An isoleucine flanked by two aspartates lies on a strand of Stage V sporulation protein S, offering a nonpolar side chain amid negative charge. The binder at this site is a 126-residue nanobody. All structures and effects on binding described here are computed, with none measured.

Target sequence: MEVLKVSARSRSTAVAGAIAGVIREGNVAEVQAIGAGAVNQAVKAVAIARTYLEEDGIDIVCIPSFVEIDIDGQERTAVKLTVRRAS

Starting nanobody: QVQLQESGGGLVMTGGSLRLSCAVSGRIDDNYVMAWFRQAPGKEREFVSGMLLAFDDTYSADSVKDRFTISRDKTKNTVYLQMNSLKPEDTAVYYCAAVELGPHTYKITEKDYKYWGQGTQVTVSS

Predicted structure:
């Protein structure tokens, strides 16, 4: 499993390339984002990665969930998008 | 290989403002956390404000949340602490600190920070 951390300033095409690379190697991509802008970029990246992987005959699914980060006595909630092959 | 150097400290009146700078020498990628800590005379060092670089996400201790803002200038490789509405209880040595946030790390406390600056004194007078 490969963890990819995304911000609102991340380029969705760059993140998509990373996701597609992970999936092509037979691994699972875990995309983490904090805040609405970062989540938007992460979801866009998954959609773009799906287009890339269609060219390889690979179908994917995306499962959203939460992860808690406890840092310096503060809790930060990230959205986690688990991306894997459909079958 | 990471070195941190704080600057911008000094004497300021109650209600005033200061901006601290933390110059970063060496390579810091987006997997790092940058934070400010402070230590007043006779007290334990305490967390002030931090930034999760990979997420572009900032967070602050409740005591300073509405008054202090952490920020970053990536082109100058510098982290800032904007301190407004300063109070005498803000008097302390302020330290910049850094630690790498691993892909499976979900908890960080002060003891985990690997790189520390030498500190800069902030004195708030009435």
């Amino acid at each position: 499993m490969e963890v990819l951390k995304v911000s609102a300033r991340s380029r969705s095409t760059a993140v998509a390339g990373a996701i597609a690379g992970v999936i092509r190697e037979g691994n699972v991509a875990e995309v983490q984002a904090i805040g609405a802008g970062a989540v938007n970029q992460a979801v866009k990246a998954v959609a773009i990665a799906r287009t890339y992987l269609e060219e390889d005959g690979i179908d994917i699914v995306c499962i959203p969930s939460f992860v808690e980060i406890d840092i310096d006595g503060q809790e930060r909630t990230a959205v986690k998008l688990t991306v894997r092959r459909a079958s | 290989q990471v070195q941190l150097q704080e600057s911008g400290g000094g004497l300021v009146m109650t209600g005033g403002s200061l901006r601290l700078s933390c110059a970063v020498s060496g390579r810091i990628d987006d997997n790092y956390v940058m934070a400010w800590f402070r230590q007043a005379p006779g007290k334990e060092r305490e967390f002030v404000s931090g930034m999760l670089l990979a997420f572009d996400d900032t967070y602050s201790a409740d005591s300073v949340k509405d008054r202090f803002t952490i920020s970053r200038d990536k082109t100058k490789n510098t982290v800032y602490l904007q301190m407004n509405s300063l109070k005498p209880e803000d008097t302390a040595v302020y330290y910049c600190a850094a630690v790498e946030l691993g892909p499976h790390t979900y908890k960080i406390t002060e003891k985990d920070y690997k790189y520390w600056g030498q500190g800069t004194q902030v004195t708030v007078s009435s």

Numbering runs sequentially along each chain, without an antibody scheme, and every mutation is in the nanobody. Initially its CDR3 pairs backbone to backbone with the target's Asp70 and Asp72, on either side of Ile71, while CDR2 reaches the target's Lys5, Arg9, Ile34 and Arg76. The starting nanobody is the first working design.

Step 1, Y106D+E110L, is about level with the working design by the score and is not kept. In CDR3, Tyr106 hydrogen bonds to target Glu30 and Gln32 and rests against Val67. Aspartate gives these up but retains the backbone bond to Asp70, which may matter more. Either residue at 110 only grazes target Asp72.

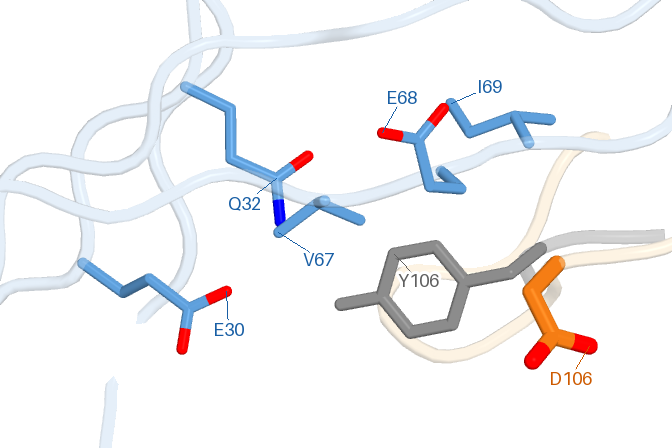
Y106D is shown near target Glu30, Gln32 and Val67, with the old side chain gray, the new one orange and target residues blue. These views use one predicted model apiece and draw its polar contacts as dashes; the discussion ignores those that don't recur across predictions.

Step 2, T58I+L101E, is superior by the score and becomes the working design. In CDR3, Leu101 binds target Lys5 through its backbone, whereas glutamate forms a salt bridge with it. That charge pairing is the likelier source of the gain, since CDR2 position 58 stays at the margin of target Arg76.

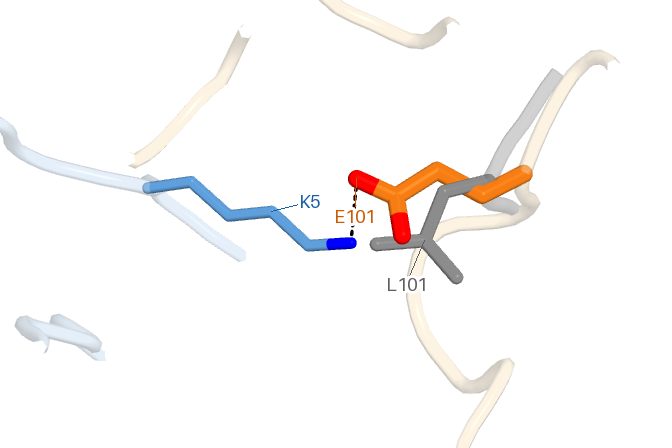
L101E is shown with target Lys5.

Step 3, A35S+D57G, proves far inferior. Glycine removes CDR2 Asp57's salt bridge to target Arg76 and its packing on Ile34, and may loosen the loop: the neighboring Asp56 also loses target Arg9. Ser35 in CDR1 makes no steady contact. New backbone bonds from binder Ile58 and Glu110 apparently do not compensate.

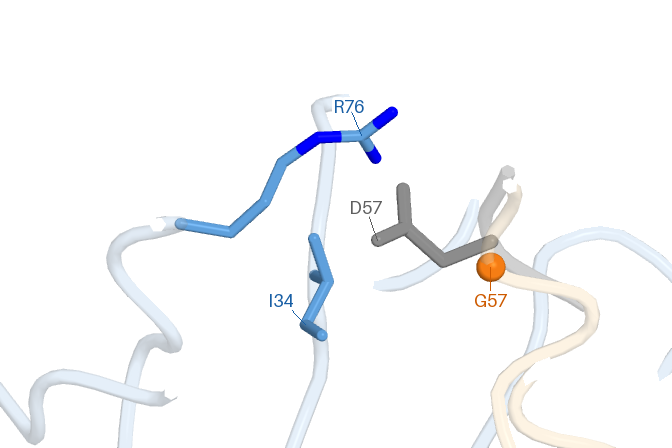
D57G is shown beside target Ile34 and Arg76.

In step 4, F55Y+Y113S scores as far inferior. CDR2 Phe55 normally lies against target Lys5, Gln32, Ala33, Ile34 and Ile69, and CDR3 Tyr113 packs on and hydrogen bonds to Asp72. Serine may be too short to stand in, but the variant cannot be placed reliably, so its contacts are unknown.

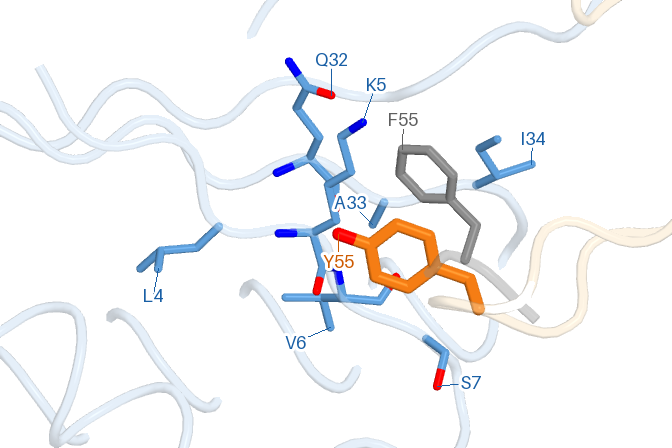
F55Y is laid onto the earlier pose near target Lys5, Gln32 and Ile34.

Step 5, F55Y+Y59Q+E101Q+I108M, is also far inferior, with no dependable binding geometry. It removes the charge facing target Lys5 and the CDR2 ring at 59 that spans Ile71, Asp72, Gln74 and Arg76. CDR3 Ile108, another partner of target Ile71, changes too, so no single cause stands out.

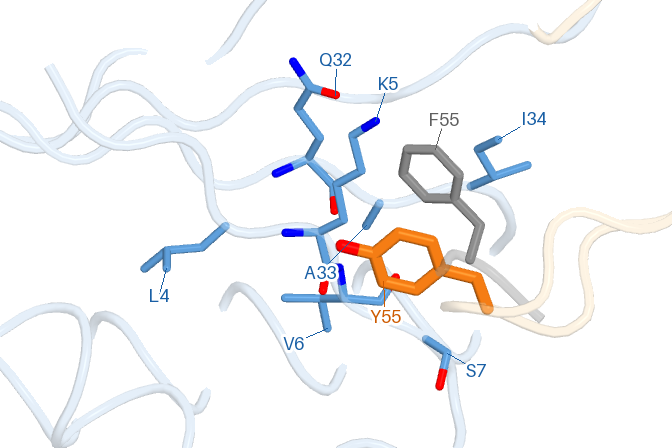
F55Y is overlaid on the earlier pose beside target Lys5, Ala33 and Ile34.

With F55E+D57S+P103L+Y106F, step 6 gives a far inferior design whose placement is uncertain. Glutamate brings charge to the partly nonpolar patch under Phe55, and serine cannot form a salt bridge to target Arg76; both are plausible costs. CDR3 also loses the proline against target Val3 and the hydroxyl bonded to Gln32.

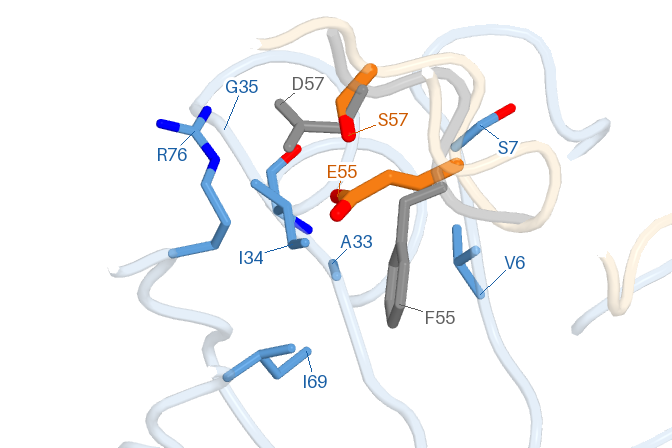
F55E and D57S are laid onto the earlier pose near target Ile34, Ile69 and Arg76.

Step 7, V33F+H104E, ranks as far inferior, and no convincing complex emerges. CDR1 Val33 sits against target Ile71, where a ring could crowd the interface. CDR3 His104 only brushes target Val3, so its contacts say little about the effect of glutamate.

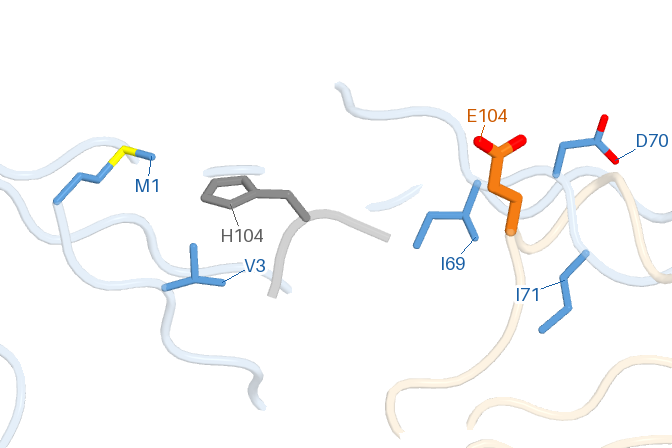
H104E is overlaid on the earlier pose near target Met1, Val3 and Asp70.

Step 8, I58L+E110D, is far inferior by the score. Both positions remain peripheral, yet elsewhere binder Val33 loses target Ile71, Tyr59 loses Arg76, and Gly102 loses its backbone bond to Lys5. The local contacts do not explain why such conservative mutations cost so much.

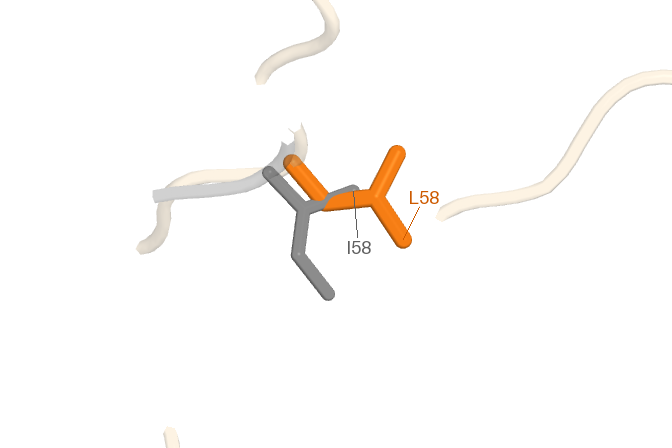
I58L is shown with no target residue close enough to draw.

Step 9, F55Y+D56E, comes out superior and is carried forward. Tyr55 preserves the phenylalanine's packing and adds a hydrogen bond to target Gln32. The longer Glu56 keeps the salt bridge to target Arg9 while also packing on and hydrogen bonding to Ser7. Either addition could account for the gain. Since tyrosine fits here, the accompanying mutations become the stronger suspects in steps 4 and 5.

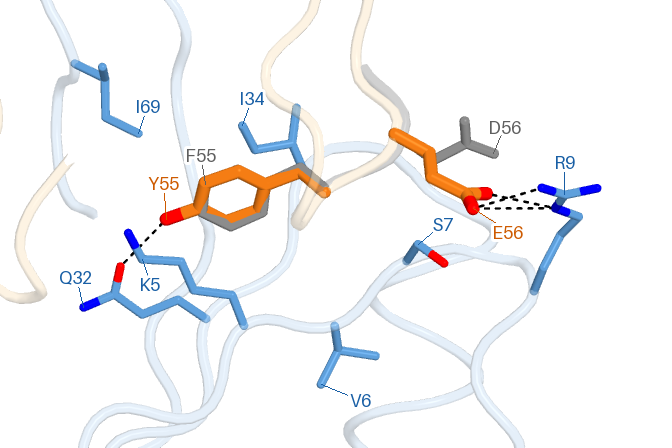
F55Y and D56E are shown with target Lys5, Ser7, Arg9 and Gln32.

In step 10, Y59K+T109Y is far inferior and leaves the docking unresolved. Lysine replaces the ring over target Ile71 and Gln74 and could bring positive charge near Arg76. CDR3 Thr109 scarcely meets target Asp72, though a bulky replacement might disturb its loop.

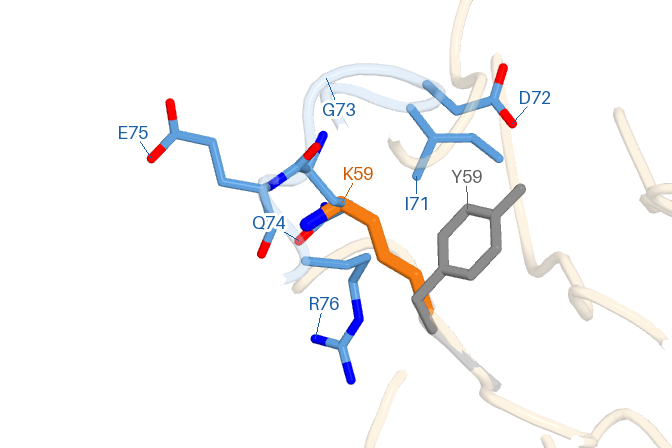
Y59K is laid onto the earlier pose near target Ile71, Asp72, Gln74 and Arg76.

The score for step 11, E56F+Y106F+I108H+T109I, is far inferior, with no trustworthy pose. Phe56 cannot pair by charge with target Arg9, and Phe106 lacks the hydroxyl for Gln32. Histidine is also more polar than the isoleucine it replaces against target Ile71. Any of these could contribute.

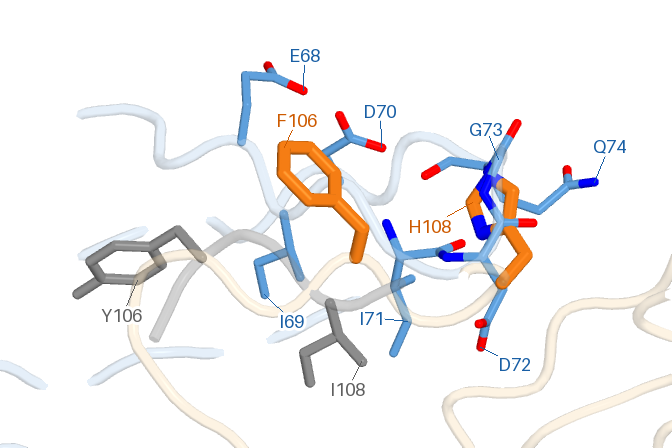
Y106F and I108H are overlaid on the earlier pose along target Glu68 to Gln74.

Step 12, V33Y+Y113S, yields a far inferior variant that finds no clear position on the target. As in step 7, a ring replaces the small valine beside target Ile71. As in step 4, the aromatic partner of Asp72 disappears. The two effects cannot be separated.

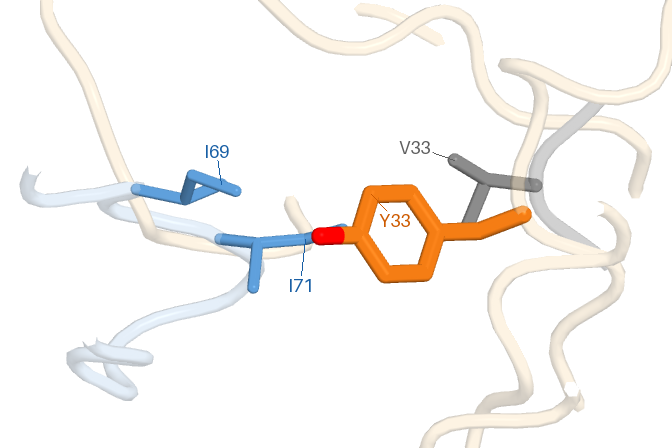
V33Y is laid onto the earlier pose beside target Ile69 and Ile71.

Step 13, E101R+G102E+Y106L+K107R, is far inferior by the score. Arg101 packs on target Ile69 but replaces the Lys5 salt bridge with closely spaced positive charges, a likely penalty. Glu102 finds no steady partner, and Leu106 loses target Gln32 and Val67. Arg107 adds a salt bridge to target Asp70 and binder Asn31 gains a hydrogen bond to Lys5, without rescuing the design.

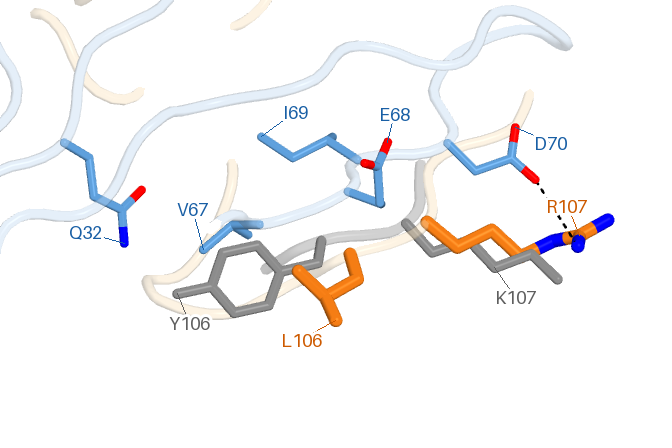
Y106L and K107R are shown near target Gln32, Val67 and Asp70.

For step 14, Y59D+Y113H, the result is far inferior and the pose unreliable. Both tyrosines pack on and hydrogen bond to target Asp72. Their replacements offer less surface, and aspartate at 59 could repel that acidic residue.

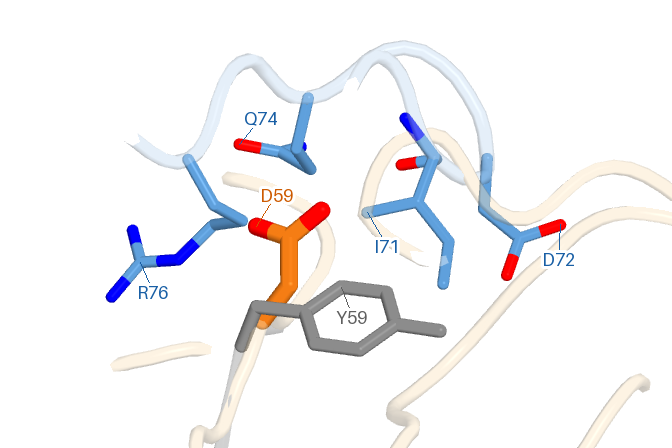
Y59D is overlaid on the earlier pose near target Ile71, Asp72, Gln74 and Arg76.

Step 15, V33L+Y59F, is inferior by the score. Leu33 still meets target Ile71. Phe59 keeps the packing on Ile71, Gln74 and Arg76 but loses contact with Asp72, which gains a backbone bond from binder Glu110. The cost could come from the larger residue at 33 or from a missing hydroxyl in this setting.

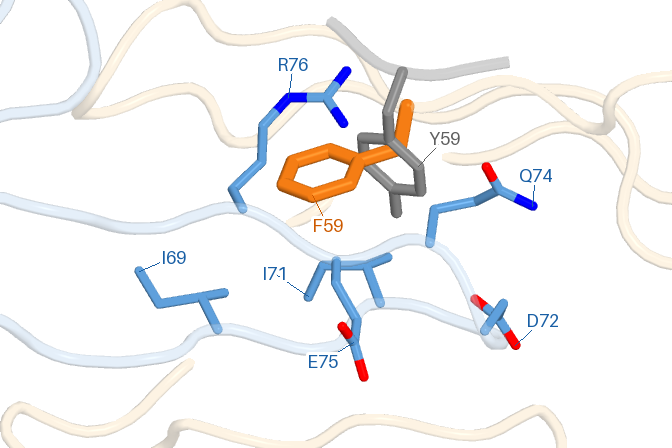
Y59F is shown with target Ile71, Asp72, Gln74 and Arg76.

Step 16, E56L+D57Y, turns out far inferior. Leu56 still packs on target Ser7, and Tyr57 on Ile34. They also touch Arg9 and Arg76, respectively, but the salt bridges are gone, as is the Ser7 hydrogen bond. Packing alone seems a poor substitute for opposite charge beside these arginines.

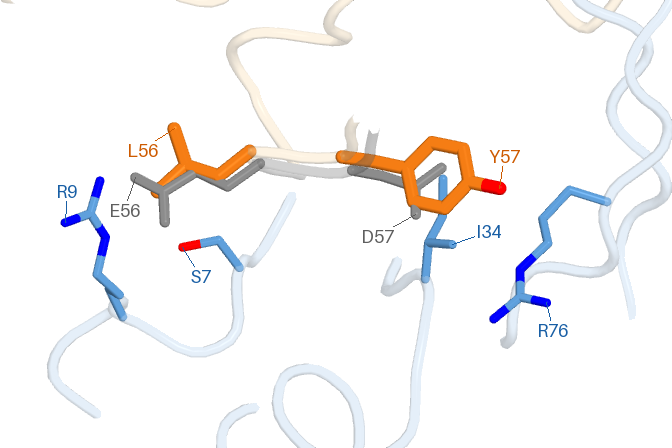
E56L and D57Y are shown with target Ser7, Arg9, Ile34 and Arg76.

In step 17, E101D+Y106W+I108L+Y113G is far inferior, with no credible binding mode. These mutations shorten the acid facing target Lys5, reshape the partners of Val67 and Ile71, and remove a side chain that holds Asp72. The last is the most drastic change, though nothing isolates it.

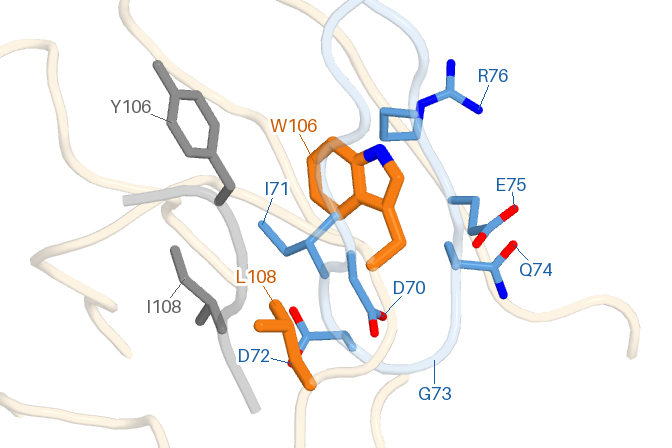
Y106W and I108L are laid onto the earlier pose along target Asp70 to Arg76.

Step 18, A54T+E101D+Y106K+K107R, scores as far inferior. CDR2 Thr54 still packs on target Lys5, Asp101 keeps the salt bridge there, and Arg107 adds one to Asp70. Lys106 retains target Val67 and the backbone pairing but loses the Gln32 hydrogen bond. Step 1 tolerates that loss, so the contacts do not account for this drop.

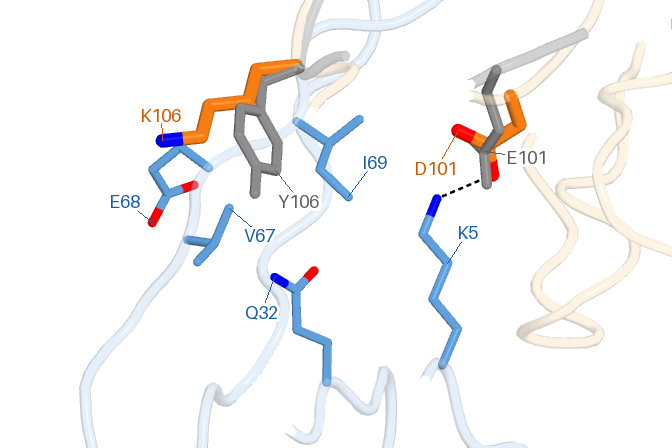
Y106K and E101D are shown near target Lys5, Gln32 and Val67.

Step 19, I58T+Y59F+H104R+Y113W, is superior by the score and is adopted. Trp113 keeps a hydrogen bond to target Asp72, and its larger ring now packs on Ile71. This may offset Phe59's loss of Asp72 and Val33's loss of Ile71. Framework Phe37 gains contact with target Asp72, and Phe47 with Gln74. The restored Thr58 and new Arg104 remain peripheral. Tryptophan is an appealing explanation, but the credit belongs to the set.

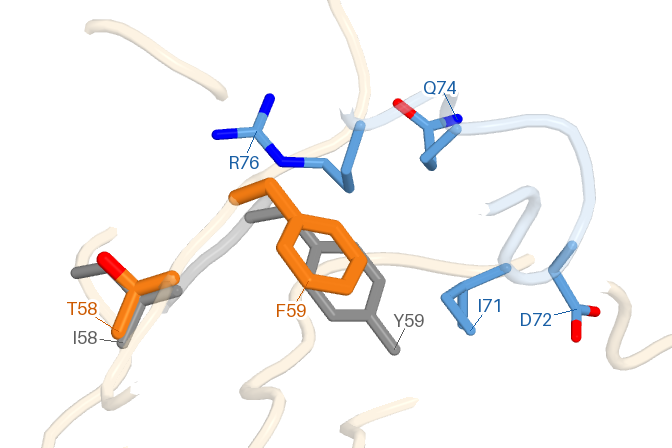
Y59F and I58T are shown near target Ile71, Asp72, Gln74 and Arg76.

The design from step 19 is the best overall, far superior to the start by the score and with a confidently predicted interface. It carries F55Y+D56E+Y59F+L101E+H104R+Y113W.

Final nanobody: QVQLQESGGGLVMTGGSLRLSCAVSGRIDDNYVMAWFRQAPGKEREFVSGMLLAYEDTFSADSVKDRFTISRDKTKNTVYLQMNSLKPEDTAVYYCAAVEEGPRTYKITEKDWKYWGQGTQVTVSS

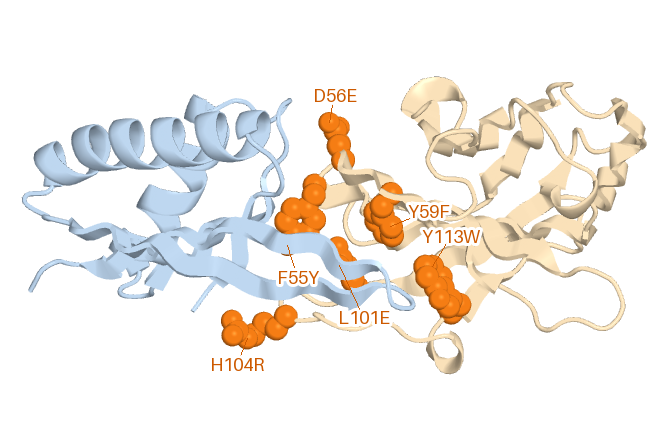
The final complex is shown with the target pale blue, the binder pale orange and side chains that differ from the start as orange spheres.

For this target, the predictions favor acidic binder residues opposite its basic ones: Glu101 at Lys5, Glu56 at Arg9 and Asp57 at Arg76. They favor an aromatic residue at 55 over the target's Ile34 patch, with tyrosine also bonding to Gln32. Target Ile71 is best covered by nonpolar side chains, here Leu52, Phe59, Ile108 and Trp113, the last also donating a hydrogen bond to Asp72. Binder positions 106 and 108 supply backbone pairing with target Asp70 and Asp72, while the side chain at 106 seems less essential.

Because mutations always come in groups, the cautions are inferences. The predictions argue against positive charge at binder position 101, removing the acids at 56 and 57, losing the ring at 55 or 59, shrinking residue 113, and enlarging Val33.